# Nanobody design against a Nostocales toxin-antitoxin protein

The target is the cytotoxic translational repressor of a toxin-antitoxin stability system from Nostocales.

Target sequence: MSYQVQVLSTAVQQIERLNSQVQQQVMKKLEDLASNPIPEGARNLAVGENLYLVVINEYRIVYHIQEQDLLITVTKVAHSQDY

Starting nanobody, numbered sequentially along the chain: QVQLVESGGGLVQAGGSLRLSCAASGRTFNIKAMGWFRQAQGKEREFVATIRWSDGSTYYTNSVKGRFTISRDDATNTVYLQMNSLKPEDTAIYYCAAIAFTIGGSVTLPENYAYWGQGTQVTVSS

Modelled complex:
Amino acid sequence: MSYQVQVLSTAVQQIERLNSQVQQQVMKKLEDLASNPIPEGARNLAVGENLYLVVINEYRIVYHIQEQDLLITVTKVAHSQDY
Amino acid sequence: QVQLVESGGGLVQAGGSLRLSCAASGRTFNIKAMGWFRQAQGKEREFVATIRWSDGSTYYTNSVKGRFTISRDDATNTVYLQMNSLKPEDTAIYYCAAIAFTIGGSVTLPENYAYWGQGTQVTVSS
């Protein structure tokens, strides 16, 4: 059973500003999260809040997991410096 | 980053046919599905039909099943809605829409669609 991945409007805007190659890598990573929401290398940013971070190149993807709903919500996609 | 351009709307008598088309341009590599919603005057926007890019699976709202056919042209990133046996109740603005960033979820929910066309009017006279 795979998760649904929603992307908040602010994160959509962040993804759209990326060059095409990075955008494709980000979207591939989101597809992988749907099947494996906590992959190797994922960091729990706030214990008890189900907030996670994964890294691709110099970009970070921040997302929230709602296990009961099988839902991942992507809240931020930003360059590591903007973090 | 993706533009959707609709065509094919117009005025037709009940029982007639129309074919709508929607061409996607721009960064189309993220498109997961494309389809159609419609909005009649005074009503909420409703799902009509969608085709999934990965496997060509089609989805229809019950009121159009058997009368409307959605299809796609992979080479041109274009979807078509063939509307046969049209009824006055089909009168609405028809919007092309595309799913791009959301993975999974229902194709019938407009919030899962990132890109929208400007709409084309379909009017079916009795």

Every structure and outcome here is a computational prediction, not a bench measurement.

## 1. I103R

In the starting design, our first lead, CDR3 residue I103 sits against target V5, L30 and E31, and its backbone hydrogen bonds to that of V5. With I103R on the binder, predicted binding is sharply down.

The variant cannot be placed reliably on the target. A long, charged side chain probably suits this largely hydrophobic spot poorly, and I103 stays.

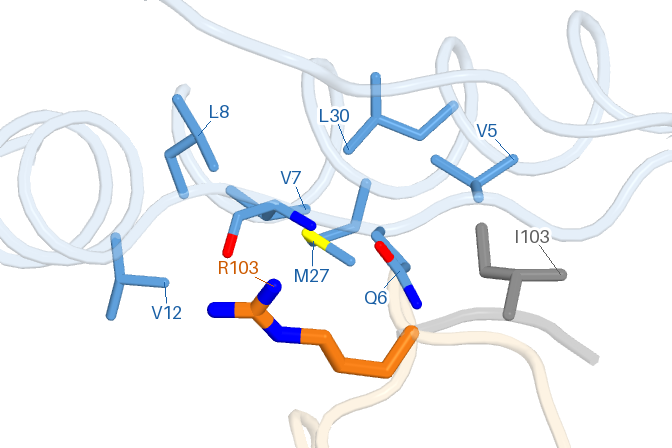
I103R overlaid on the earlier pose, with the old side chain gray, the new one orange and target residues, including V5, M27 and L30, blue. These views use one predicted model apiece and draw its polar contacts as dashes; some don't hold up in repeat predictions, and the text doesn't count them.

## 2. R27K/N112D

Binder R27, in CDR1, hydrogen bonds to the backbone of target L18, while N112, in CDR3, only grazes target Q4 and Q6. Compared with the current lead, R27K/N112D is predicted to be weaker.

Lysine keeps the hydrogen bond and aspartate remains just as peripheral, so the contacts don't explain the drop. Neither substitution is kept.

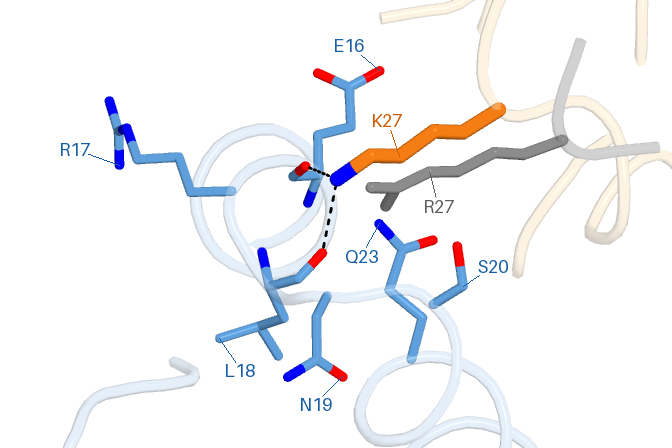
R27K near target E16, L18 and S20.

## 3. F101G

Binder F101, in CDR3, nestles among target V7, V12, I15 and M27. Carrying F101G, the binder is expected to attach far less firmly.

No dependable pose emerges. Glycine removes the ring from this hydrophobic patch and makes the loop more flexible, either of which could account for the loss. The lead keeps F101.

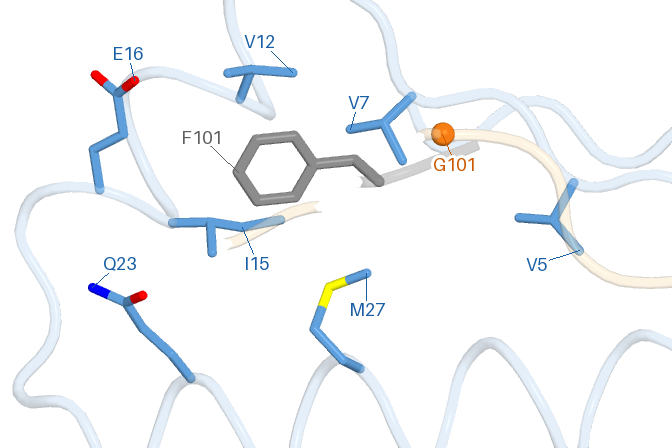
F101G among target V7, V12, I15 and M27.

## 4. T102R/G104D

In CDR3, T102 skims the target strand from Q4 to V7, and G104 lies at the edge of target Q4. With T102R/G104D, the prediction is that the binder may well bind much less avidly.

The complex is too uncertain to read contacts from. Larger, charged residues flanking binder I103 may disturb its backbone pairing, though either substitution could be responsible. Both are dropped.

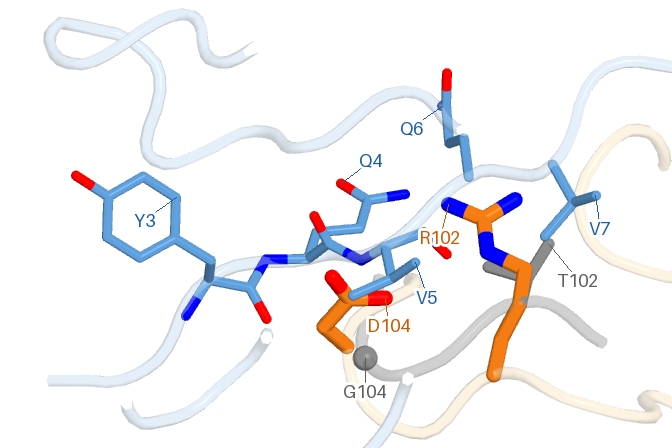
T102R/G104D overlaid on the earlier pose, beside target Y3 through V7.

## 5. R27E/N30W

In CDR1, R27 hydrogen bonds to the target L18 backbone and N30 to target Q23. Against the target, the R27E/N30W form is predicted to perform better than the current lead.

W30 still hydrogen bonds to target Q23 and now lies against it, along with I15, V26, M27 and L30. E27 loses the L18 bond and only brushes Q23. Elsewhere, binder F29 trades target S20 for M27, F101 leaves M27, and Q1 loses its bond to the target E16 backbone.

Tryptophan offers a broad nonpolar face plus a hydrogen bond donor, which plausibly outweighs those losses, but it is not tested alone. The pair becomes the current lead.

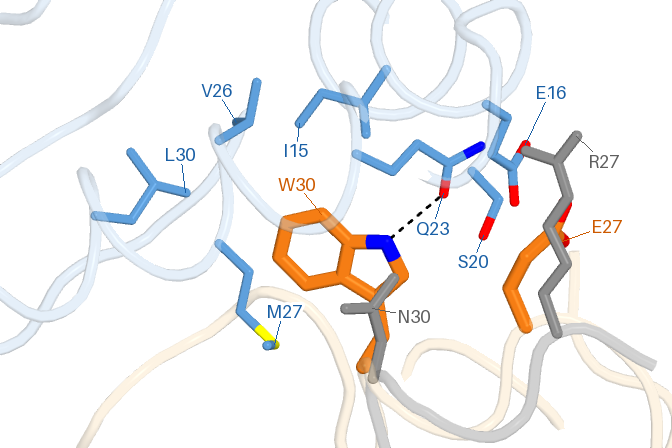
R27E/N30W near target I15, Q23, V26, M27 and L30.

## 6. F101W/T102Y

Binder F101 now rests on target V7, V12 and I15, with T102 loosely alongside the strand. Put F101W/T102Y on the binder and computed binding falls far below the current lead.

There is no trustworthy bound arrangement. Enlarging two neighbors may overcrowd the place where CDR3 meets the target. The lead is unchanged.

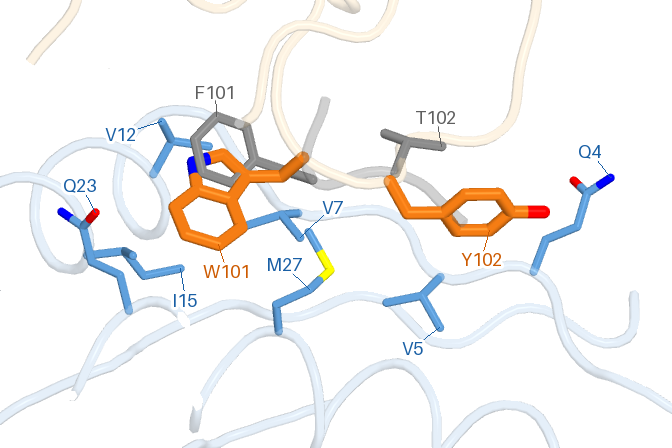
F101W/T102Y beside target V5, V7, V12 and I15.

## 7. W30F/I103L

Binder W30 covers the target helix around Q23 and M27, hydrogen bonding to Q23, while I103 contacts target V5, L30 and E31. Next to the current lead, W30F/I103L is modelled as much weaker.

The prediction fails to settle on a pose. Both swaps look conservative, but phenylalanine lacks tryptophan's ring NH and leucine branches at a different carbon from isoleucine. Either difference might matter, and neither substitution carries forward.

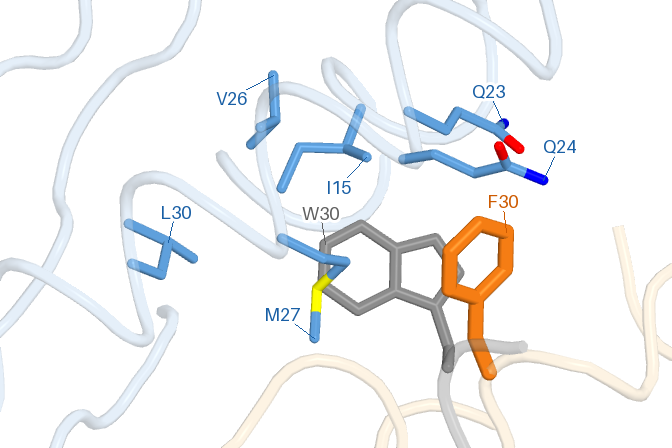
W30F beside target Q23, V26 and M27.

## 8. E27R/T102A

Binder E27 hardly reaches target Q23, and T102 makes only glancing contact with the strand. Carrying E27R/T102A, the binder is predicted to attach more firmly.

The restored R27 hydrogen bonds to the backbones of target E16 and L18 and leans on S20, while A102 remains marginal. Binder W30 picks up target Q24, F101 regains M27 and A114 reaches V12, although F29 lets go of Q23, Q24 and M27.

The gain could come from arginine's hydrogen bonds, from alanine letting CDR3 settle, or from both. This variant takes over as the lead.

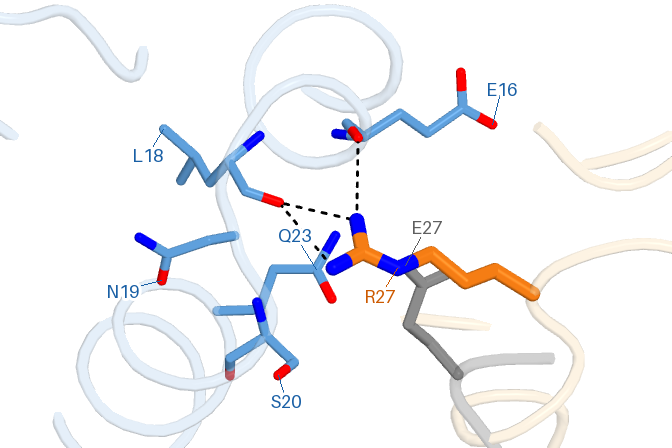
E27R near target E16, L18 and S20.

## 9. N112L

Binder N112 sits at the fringe of target Q4 and Q6. With N112L, the binder may well bind far more avidly, according to the prediction.

L112 lies against target Q6 and L8. Binder K32 and I103 also gain target M27 and F101 gains Q23, while R27 loses its L18 bond. This substitution comes alone, so it earns the credit. The likely reason is that leucine gives target L8 a nonpolar partner where asparagine contributes little. N112L joins the lead.

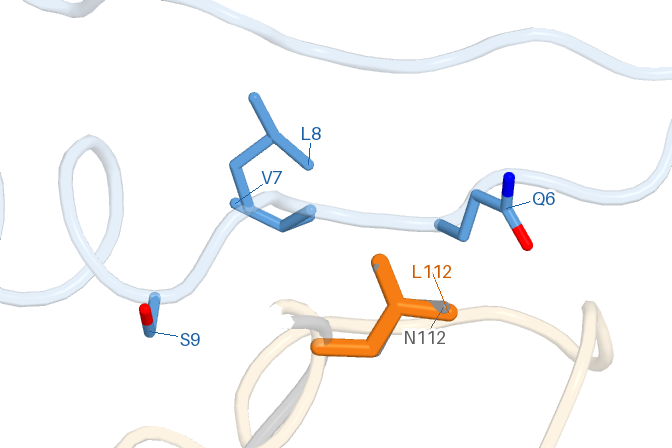
N112L near target Q6 and L8, with the old binder overlaid on the new pose.

## 10. A102V/Y115K

Binder A102 lightly brushes target V5, Q6, V7 and M27. Further along CDR3, Y115 rests against target E16 and hydrogen bonds to it. The A102V/Y115K form is computed to perform far worse than the current lead.

No reliable pose shows whether lysine pairs with E16. Valine may crowd the strand, or the tyrosine ring may be missed. Both substitutions are discarded.

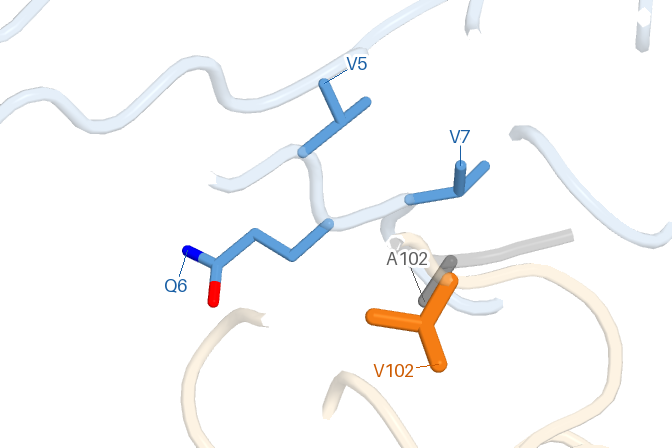
A102V alongside target V5, Q6 and V7.

## 11. I103Y

Binder I103 now fits among target V5, M27, L30 and E31. With I103Y on the binder, predicted binding is down from the current lead.

Tyrosine keeps the backbone bond to V5 and still touches V5 and E31, but loses M27 and L30. Its long, flat ring apparently fits this hollow less well than compact isoleucine, so I103 remains.

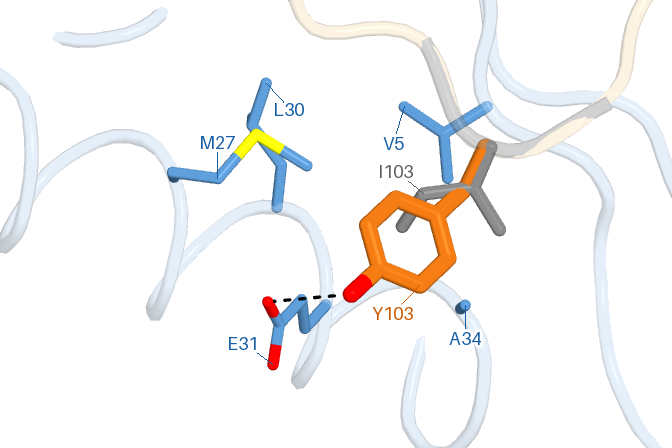
I103Y among target V5, M27, L30 and E31.

## 12. L112I/Y115R

Binder L112 contacts target Q6 and L8, and Y115 both touches and hydrogen bonds to target E16. Relative to the current lead, L112I/Y115R comes out weaker in the prediction.

I112 holds Q6 but loses L8, R115 forms a salt bridge with E16, and binder G105 loses its backbone bond to target Q4. The new charge pair seemingly cannot repay the lost contacts, though the two effects aren't separated. The lead stands.

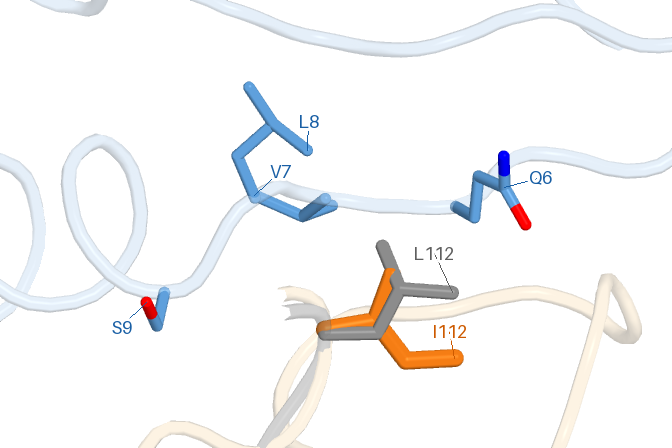
L112I next to target Q6 and L8.

## 13. F101L

Binder F101 is surrounded by target V12, I15, Q23 and M27. Carrying F101L, the binder is expected to attach about as firmly as the current lead.

Leucine retains I15 and M27. Binder W30 shifts onto target V12, I15 and E16, giving up Q24, M27 and its hydrogen bond to Q23. A smaller hydrophobic residue seems tolerable, perhaps because W30 covers what it leaves open. With no gain, the lead keeps F101.

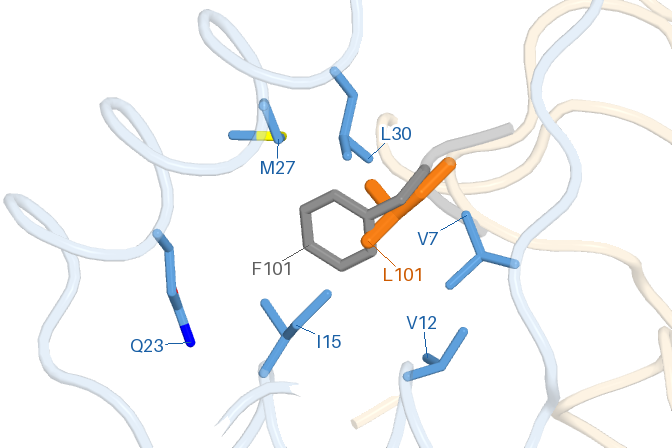
F101L among target V12, I15, Q23 and M27.

## 14. L112R/A114Q

In CDR3, L112 meets target Q6 and L8, and A114 tucks against target S9 and V12. With L112R/A114Q, modelling suggests the binder may well bind much less avidly.

R112 hydrogen bonds to Q6 but leaves L8. Q114 keeps alanine's contacts and adds a bond to the target V7 backbone. Meanwhile, binder G105 and S106 lose their backbone bonds to target Q4 and Q6, and F101 trades target Q23 for V7. The longer polar side chains probably gain their bonds at the expense of the loop's fit along the strand. Neither is adopted.

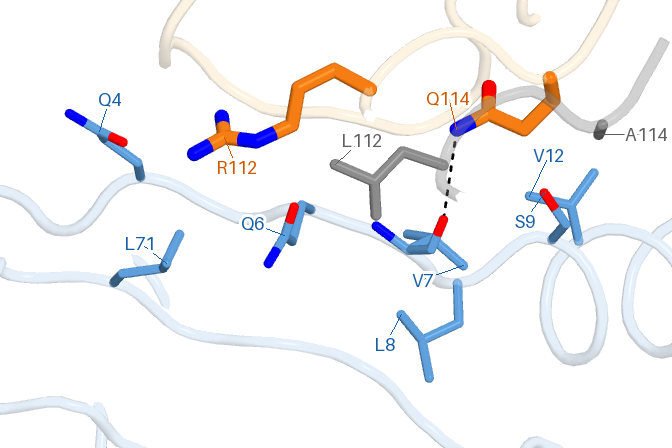
L112R/A114Q near target Q6, V7, L8, S9 and V12.

## 15. F101H/Y113R

Binder F101 occupies the patch formed by target V12, I15, Q23 and M27, while Y113, also in CDR3, scarcely meets target S9. The F101H/Y113R form is predicted to perform much worse than the current lead.

Its position on the target is unresolved. Histidine may be too polar for this patch, but arginine could contribute too. The lead does not change.

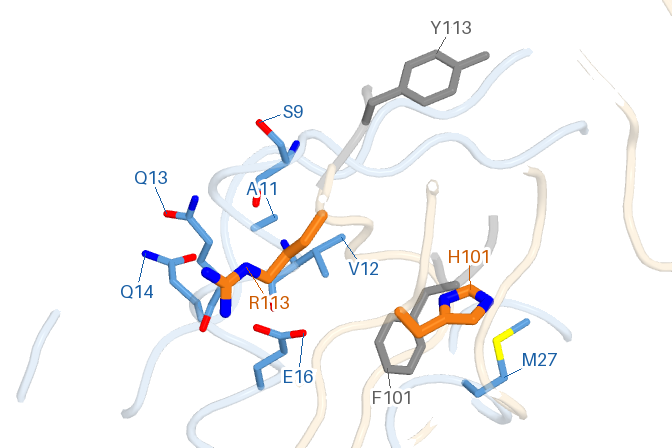
F101H/Y113R overlaid on the earlier pose, near target S9, V12, E16 and M27.

## 16. G105M/A114V

In CDR3, G105 hydrogen bonds through its backbone to target Q4, and A114 touches target S9 and V12. With G105M/A114V on the binder, computed binding is steeply down.

M105 lies against target Q4 and L71, the Q4 bond passes to binder G104, and V114 keeps only V12. Binder K32 and I103 lose target M27, F101 exchanges Q23 for V7, and R27 regains its L18 bond. Added bulk at either position may shift the loop. Neither substitution is kept.

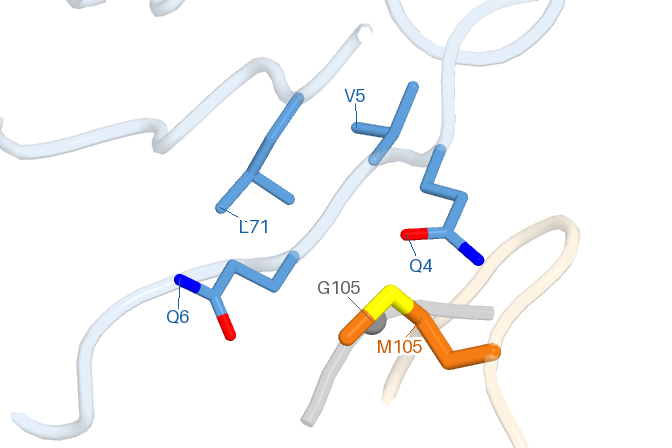
G105M beside target Q4 and L71.

## The best design and what the target wants

The best design is variant 9, which carries N30W/T102A/N112L relative to the start. It is predicted to bind far better than the starting nanobody, with a confidently modelled interface.

Final sequence: QVQLVESGGGLVQAGGSLRLSCAASGRTFWIKAMGWFRQAQGKEREFVATIRWSDGSTYYTNSVKGRFTISRDDATNTVYLQMNSLKPEDTAIYYCAAIAFAIGGSVTLPELYAYWGQGTQVTVSS

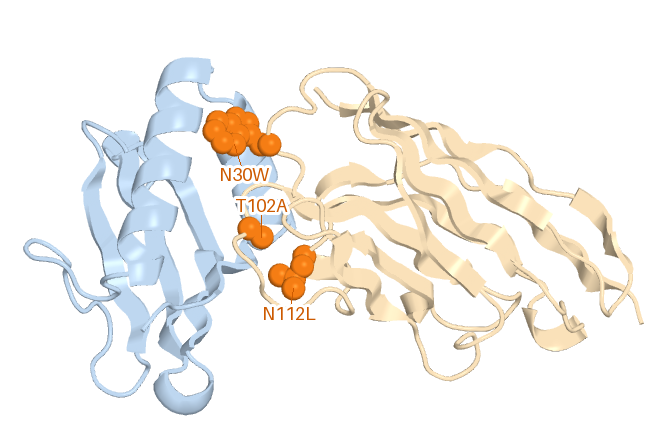
The final complex, with the target pale blue, the binder pale orange and the side chains that differ from the start as orange spheres.

The predictions favor well-fitted hydrophobic side chains at the center of the interface. Binder position 101 takes phenylalanine or leucine against target I15 and M27, and position 103 does best with isoleucine among target V5, M27, L30 and E31. Leucine at 112, reaching target Q6 and L8, is the clearest single gain. Tryptophan at 30 covers target Q23, Q24 and M27, though its benefit is never isolated.

Around this core, the favored design makes backbone hydrogen bonds from binder I103, G105, S106 and E111 to target V5, Q4, Q6 and S9, respectively, and holds Y115 against target E16. It also keeps binder positions 102, 104, 105 and 114 small. Every variant that enlarges them fares worse, although always with two substitutions at once.

The predictions argue against stripping the side chain from 101, putting arginine or tyrosine at 103, or trading snug nonpolar contact and backbone pairing for a new salt bridge or side-chain hydrogen bond.